# Reading an antibody interface on a UmuDC operon-like protein

The target is a bacterial UmuDC operon-like protein, possibly a single domain of it, and the binder is an antibody Fv. Every structure and outcome here is a model's prediction, untested by experiment.

Target: MISSEGPEGTLRLDEVTLGFQPKPGCFALQVRGDSMKNAGIFSGDTVVVEPNASPRENQIVAALIDGECTLKRLVRVKGRYFLKAENPSYPELHPRADLVIQGVVRAVIRRLD

Starting design: VH: QVQLVQSGAEVKKPGSSVKVSCKASGGSLSRALISWVRQAPGQGLEWMGSIFVRLGIKNYAQKFQGRVTITADESTSTAYMELSSLRSEDTAVYYCARLHLAGFGHWGQGTLVTVSS VL: DIQMTQSPSSVSASVGDRVTITCRASQGILDFLNWYQQKPGKAPKLLIYAADNLESGVPSRFSGSGSGTDFTLTISSLQPEDFATYYCQQQGWTMTFGQGTKVEIK

Predicted complex (target, then binder):
Amino acid sequence: MISSEGPEGTLRLDEVTLGFQPKPGCFALQVRGDSMKNAGIFSGDTVVVEPNASPRENQIVAALIDGECTLKRLVRVKGRYFLKAENPSYPELHPRADLVIQGVVRAVIRRLD
Amino acid sequence: QVQLVQSGAEVKKPGSSVKVSCKASGGSLSRALISWVRQAPGQGLEWMGSIFVRLGIKNYAQKFQGRVTITADESTSTAYMELSSLRSEDTAVYYCARLHLAGFGHWGQGTLVTVSS
Amino acid sequence: DIQMTQSPSSVSASVGDRVTITCRASQGILDFLNWYQQKPGKAPKLLIYAADNLESGVPSRFSGSGSGTDFTLTISSLQPEDFATYYCQQQGWTMTFGQGTKVEIK
Repeated sequence: MISSEGPEGTLRLDEVTLGFQPKPGCFALQVRGDSMKNAGIFSGDTVVVEPNASPRENQIVAALIDGECTLKRLVRVKGRYFLKAENPSYPELHPRADLVIQGVVRAVIRRLD
Repeated sequence: QVQLVQSGAEVKKPGSSVKVSCKASGGSLSRALISWVRQAPGQGLEWMGSIFVRLGIKNYAQKFQGRVTITADESTSTAYMELSSLRSEDTAVYYCARLHLAGFGHWGQGTLVTVSS
Repeated sequence: DIQMTQSPSSVSASVGDRVTITCRASQGILDFLNWYQQKPGKAPKLLIYAADNLESGVPSRFSGSGSGTDFTLTISSLQPEDFATYYCQQQGWTMTFGQGTKVEIK
């Protein structure tokens, strides 16, 4: 689960460090909780989000769902799109009716100390 | 069962500002996404911006960036839209709308803002 | 911002006709597309959400289809109460509307 206490953080990273050129408006979120652990995203990680990007199947997105900001994987089931956690403890598929995709996660940054 | 009740019509001079309120009745705004949408006479709907109330997260249409400010007060269940540096082309009906369950299913009654000298 | 282009701008049709309105997004929006009906002097009314889901209380003659960038609203048999302007709207980080399609009876 993404913490809401700092979704508008600013990161200054160059294209060489990121492996891509960040678009204007990219922002960082600190991850809280374990809903994306099977995607290799753990509590305390920082993710870089590109807002207003066109999401594609199997990307990880930052989503605004029911008063919360959270990370989910975009999946396609029987031709329809859903959002799901990457943790077997949260098997639910979230329909699109009550959510907004804020942007696509482009990088995960983890401090190792 | 949620109703959005907006403040009354206003007449403004060019160069001034207007602040329109949108009060949720019969419910709370705490988990809401509120959008402001305007419609000039004889024209289509134009999205101005949105606020995700609990998180304080906002996004404005590029056209209004720098002129529009959207805020909310959870304690009074009221959202606000302020548009500055008004011009005659800002004459419109201004709606608030709530994203809830399925698209914008709840709309305020609209607030006519007339900008004239 | 994502631009939404509706076609046609207006249509004149008779009761019982099939009416088709199209909407194109400037970038992929999956199926996050809503349709609204607006009658003069009234706030818009949600008809269809997520491209093809009919809102509660909306007659079954209304249907939607599409995904990605191209979407369609269909009224299978036009009724007198369907005289209105119809808008598509993308639901994402931005919430932009198409310019509208006015449906005139007769």

Numbering runs sequentially along each chain, without an antibody numbering scheme. Binder residues are marked VH or VL.

At the start, CDR-H2 covers the target's strands around Leu64, Glu68 and Cys69, with a salt bridge from VH Arg54 to Glu68. In CDR-H3, the backbone of VH Leu101 hydrogen-bonds to target Asp98. CDR-L1 sets VL Leu30 against target Pro55, Leu74 and Tyr81, while VL Asp31 pairs with target Arg96. From CDR-L3, VL Trp93 rests on target Asn52, Leu64 and Gln102. This design is the first lead, and each mutant is built on the current lead and compared with it.

## 1. VL Phe32 to Ser

Predicted binding for this mutant is far weaker than for the starting design. In CDR-L1, the phenylalanine ring lies against target Arg96, Leu99 and Ile101. With serine, the model cannot place the antibody reliably. A small polar side chain probably leaves this largely greasy patch uncovered.

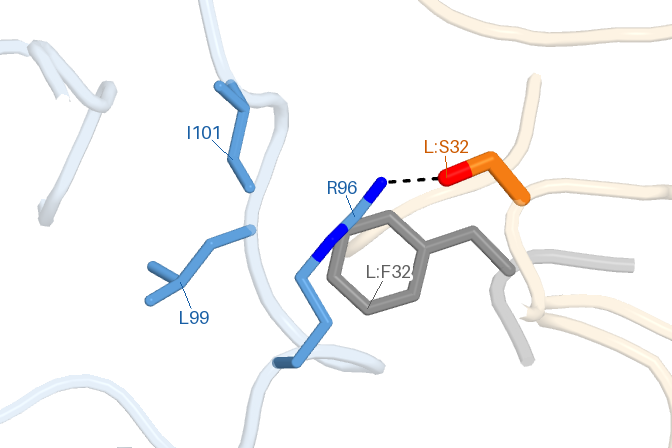
VL Phe32 to Ser beside target Arg96, Leu99 and Ile101, with the old side chain gray, the new one orange and the target's residues blue. Each close-up shows one of several predicted models, with close polar atoms joined by dashes; the text counts only contacts that most of the models share.

## 2. VH Arg31 to His, VH Leu101 to Gln, VL Phe32 to Tyr

These changes make modelled binding much weaker. In the lead, VH Arg31 hydrogen-bonds to the backbone of target Asp66, VH Leu101 bonds to Asp98, and VL Phe32 covers the patch around Ile101. The mutant has no dependable pose to inspect. Tyrosine's hydroxyl might be awkward to bury, but any of these changes could be responsible.

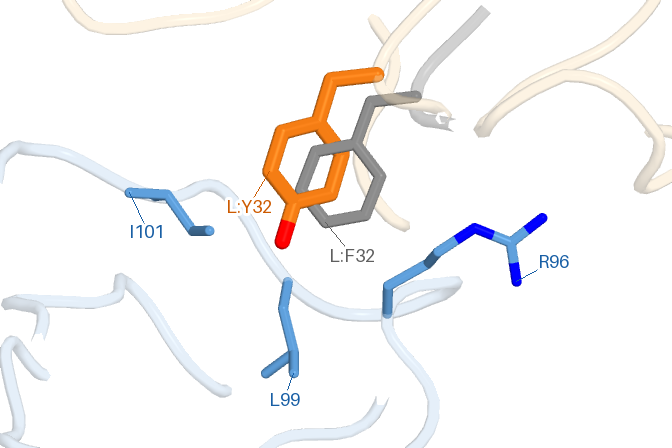
VL Phe32 to Tyr, with target Arg96, Leu99 and Ile101.

## 3. VH Ile57 to Met

Here the computed affinity improves, and the mutant becomes the current lead. In CDR-H2, isoleucine only grazes target Pro7, Leu64 and Gln102, and methionine still only grazes Leu64 and Gln102. Elsewhere, VL Gln27 loses its hydrogen bond to target Ser54 and VL Asp31 its salt bridge to Arg96. A flexible, unbranched side chain may fit more easily, but the contacts do not explain the gain.

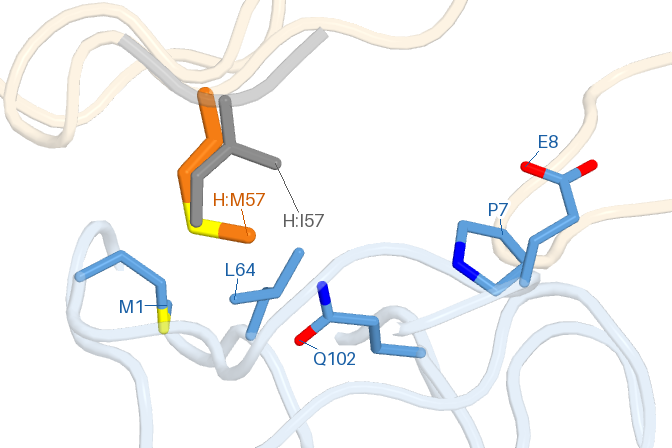
VH Ile57 to Met, with target Pro7, Leu64 and Gln102 among the residues shown.

## 4. VH Phe52 to Leu, VL Asp52 to Asn, VL Thr94 to Asp

Predicted binding strength falls far below that of the current lead. VH Leu52 keeps the ring's contact with target Leu64 but trades Val100 for Gly67. VL Asn52 turns a salt bridge with target Arg80 into a neutral hydrogen bond, and VL Asp94 presses closer to target Asn52. New salt bridges at target Asp66 and Arg96 do not compensate. Lost aromatic surface and lost charge pairing are both plausible causes.

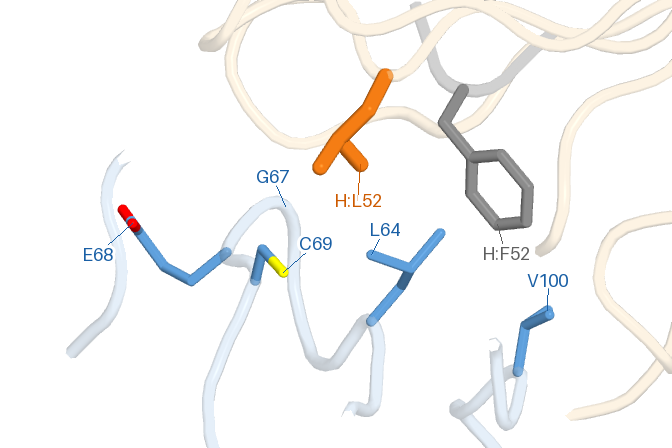
VH Phe52 to Leu, with target Leu64, Gly67, Glu68, Cys69 and Val100.

## 5. VH Met57 to Ile, VH His100 to Lys, VL Leu30 to Ile

This combination is expected to weaken binding. VL Ile30 keeps leucine's partners, target Pro55, Leu74 and Tyr81. VH Lys100 lacks histidine's light touch on target Asp98, and the neighbouring backbone hydrogen bond to Asp98 disappears. Restoring VH Ile57 also undoes the earlier favourable change, so the loss cannot be pinned on CDR-H3.

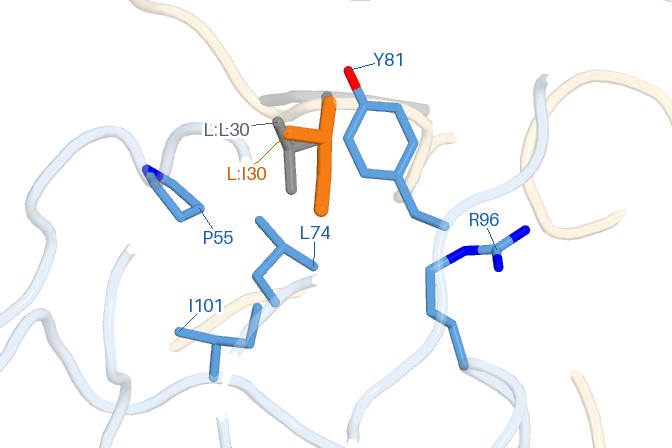
VL Leu30 to Ile, with target Pro55, Leu74, Tyr81, Arg96 and Ile101.

## 6. VH Met57 to Ser

Modelled affinity drops sharply, and no convincing pose emerges. Methionine only brushes target Leu64 and Gln102, so the size of the drop is surprising. The preference for methionine over isoleucine, with serine far behind, suggests that this position benefits from nonpolar bulk and reach.

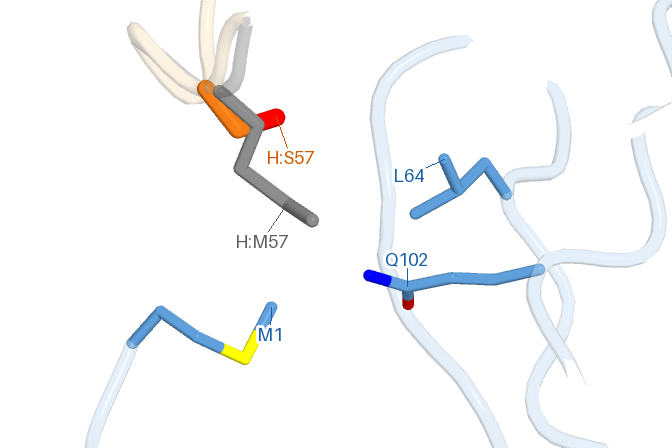
VH Met57 to Ser, laid onto the earlier design's pose, with target Met1, Leu64 and Gln102.

## 7. VL Gln27 to Leu, VL Tyr49 to Arg, VL Gly92 to Asn

This mutant's predicted binding is much weaker than the current lead's. VL Leu27 cannot make glutamine's hydrogen bond to the backbone of target Asn52. Framework VL Arg49 loses tyrosine's glancing contact with target Arg96, whose charge it might repel. VL Asn92 adds bulk near target Ala53 and Ile101. Hydrogen bonds to target Asp98 and Leu99 also vanish, suggesting a broad disturbance with no single identifiable cause.

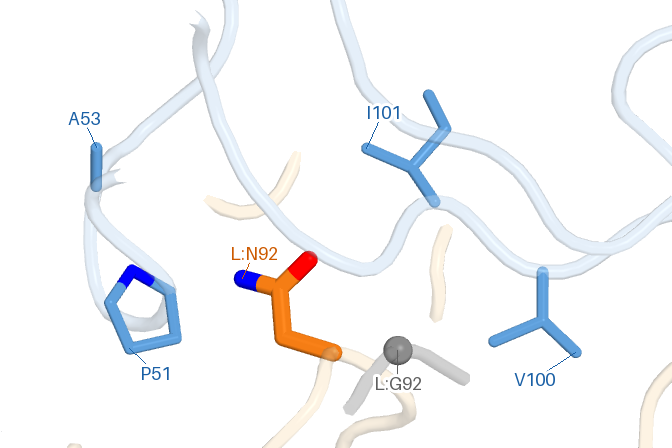
VL Gly92 to Asn, with target Pro51, Ala53, Val100 and Ile101.

## 8. VH Leu33 to Phe, VH Leu101 to Gly, VH Ala102 to Glu

Together these strengthen predicted binding, and all are carried into the new lead. In CDR-H1, VH Phe33 sits firmly on target Val100, which leucine hardly reached. VH Gly101 keeps the bond to target Asp98 and adds a backbone-to-backbone one. Where alanine had no lasting contact, VH Glu102 lies along target Arg96 and forms a salt bridge. VL Asp31 pairs with that arginine again, although contacts with target Leu99 are lost. This mutant alone cannot apportion the credit.

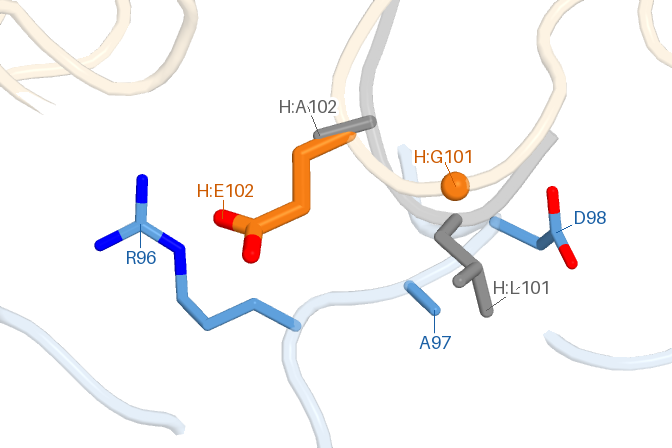
VH Leu101 to Gly and VH Ala102 to Glu, with target Arg96, Ala97 and Asp98.

## 9. VH Glu102 to Ser

Computed affinity worsens. Short, neutral serine only skims target Arg96 and Asp98, giving up glutamate's packing and salt bridge. Added contacts elsewhere do not make up for it. This single change indicates that the glutamate contributes in its own right.

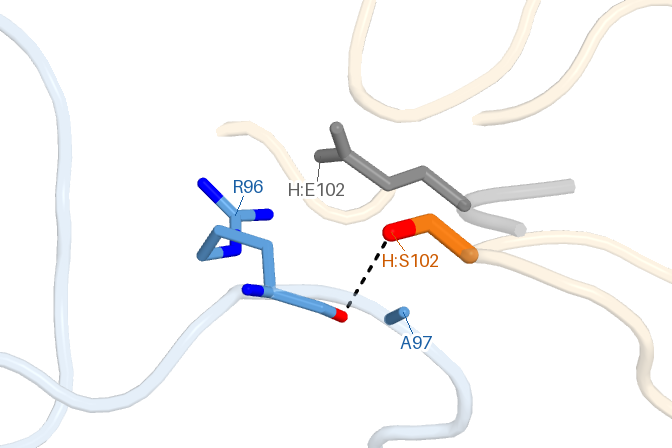
VH Glu102 to Ser, with target Arg96 and Ala97.

## 10. VH Glu102 to His

Predicted binding is weaker than for the current lead. Histidine lies against target Arg96 and Ala97 but forms no salt bridge. Filling the space is apparently not enough without the negative charge.

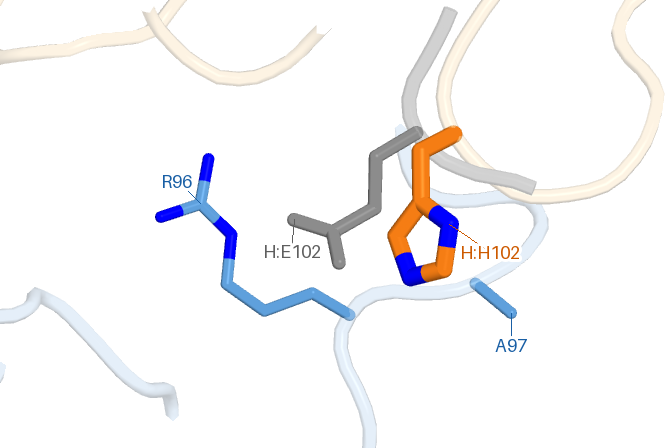
VH Glu102 to His, with target Arg96 and Ala97.

## 11. VH Leu55 to Ile, VH Gly101 to Ile, VL Asn53 to Tyr

These changes greatly weaken modelled binding. VH Ile55 loses leucine's close fit on target Glu68 and Cys69, and VH Phe52 also leaves Glu68. VH Ile101 preserves the hydrogen bonds to target Asp98, so those do not require glycine. VL Tyr53 gains packing on target Arg80. A loosened CDR-H2 is a plausible cause, though strain from a branched residue in CDR-H3 remains possible.

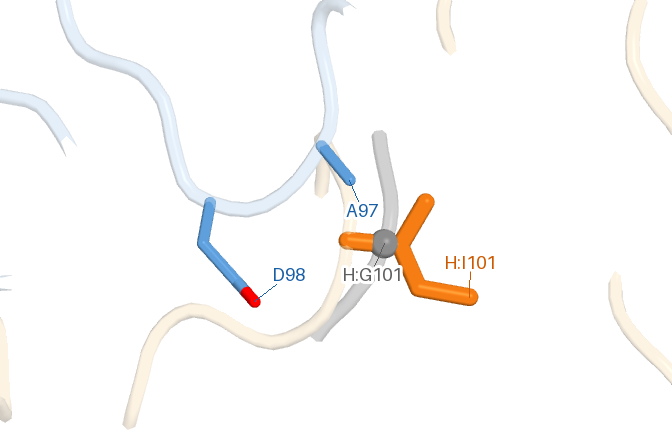
VH Gly101 to Ile, with target Ala97 and Asp98.

## 12. VH Arg54 to Gln

Expected affinity holds about steady, and the lead is unchanged. In the current lead, this arginine rests on target Gly67 without its original salt bridge to Glu68. Glutamine keeps that packing and hydrogen-bonds to the Gly67 backbone, so positive charge seems dispensable here.

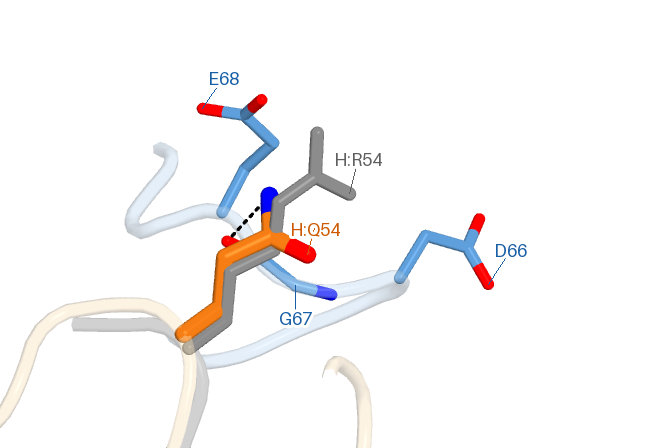
VH Arg54 to Gln, with target Asp66, Gly67 and Glu68.

## 13. VH Asn59 to Ser

Predicted binding is roughly level with the current lead, which stays. Serine gives up asparagine's faint contact with target Asn52, while VL Thr94 gains hydrogen bonds to that residue. This CDR-H2 position appears peripheral.

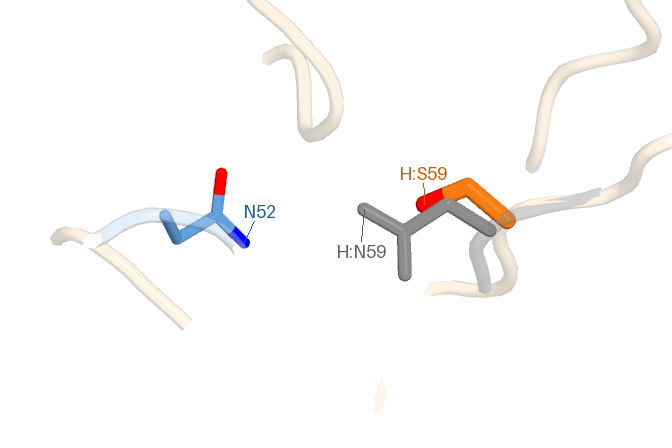
VH Asn59 to Ser, with target Asn52.

## 14. VH Glu102 to Asp

The change makes computed binding weaker. Aspartate keeps the charge but is a methylene shorter, and it merely brushes target Arg96 and Ala97 without a salt bridge. Taken with serine and histidine, this suggests that the position needs both charge and length.

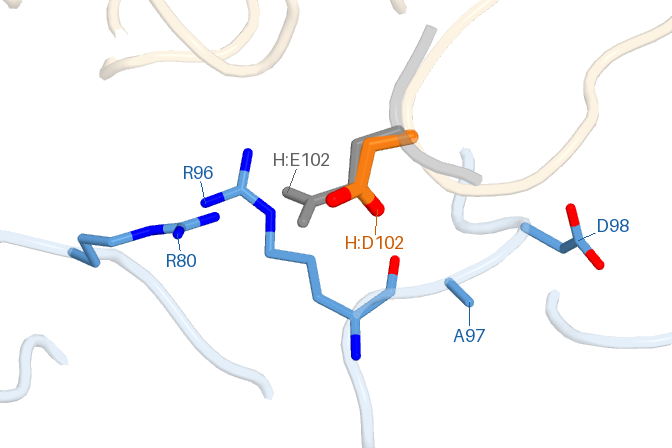
VH Glu102 to Asp, with target Arg80, Arg96, Ala97 and Asp98.

## 15. VL Thr94 to Ile

Modelled affinity is essentially maintained, and the change is not adopted. In CDR-L3, isoleucine packs against target Asn52 more closely than threonine does, but VL Gln27 loses its hydrogen bond to that residue's backbone. The effects may cancel.

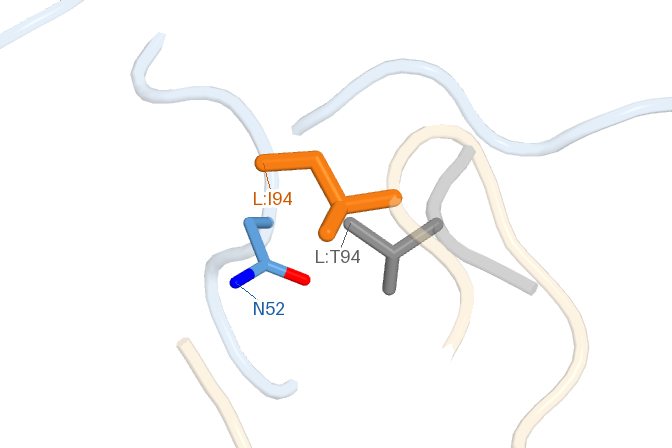
VL Thr94 to Ile, with target Asn52.

## The resulting design

The best design is mutant 8, which carries VH Phe33, Met57, Gly101 and Glu102 with the original VL. Its interface is modelled confidently, and its predicted binding is far stronger than the starting design's.

Final design: VH: QVQLVQSGAEVKKPGSSVKVSCKASGGSLSRAFISWVRQAPGQGLEWMGSIFVRLGMKNYAQKFQGRVTITADESTSTAYMELSSLRSEDTAVYYCARLHGEGFGHWGQGTLVTVSS VL: DIQMTQSPSSVSASVGDRVTITCRASQGILDFLNWYQQKPGKAPKLLIYAADNLESGVPSRFSGSGSGTDFTLTISSLQPEDFATYYCQQQGWTMTFGQGTKVEIK

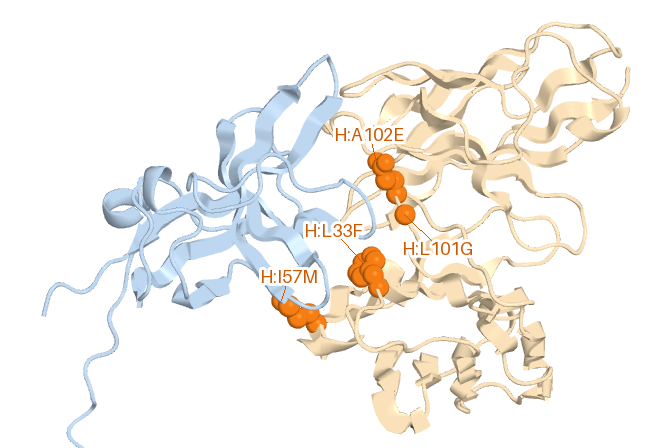
The whole final complex, with the target pale blue, the binder pale orange and the side chains that differ from the start as orange spheres.

## What this target wants from a binder

The predictions favor a long acidic side chain at VH 102 to reach target Arg96, which VL Asp31 also engages. They favor phenylalanine at VL 32, against target Arg96 and Ile101, and methionine at VH 57, despite its sparse contacts. Single changes support the choices at VH 102, VL 32 and VH 57.

Less directly, they favor nonpolar cover for the target's strands: VH Phe33 on Val100, VH Phe52 and VL Trp93 on Leu64, VH Leu55 on Glu68 and Cys69, and VL Leu30 on Leu74 and Tyr81. Hydrogen bonds from the VH Gly101 backbone to target Asp98, and from VL Gln27 to target Asn52 and Ser54, complete the interface.

VH 54, VH 59 and VL 94 appear to tolerate the single substitutions tried. The predictions argue against serine at VL 32 or VH 57, and against shortening or neutralizing VH Glu102.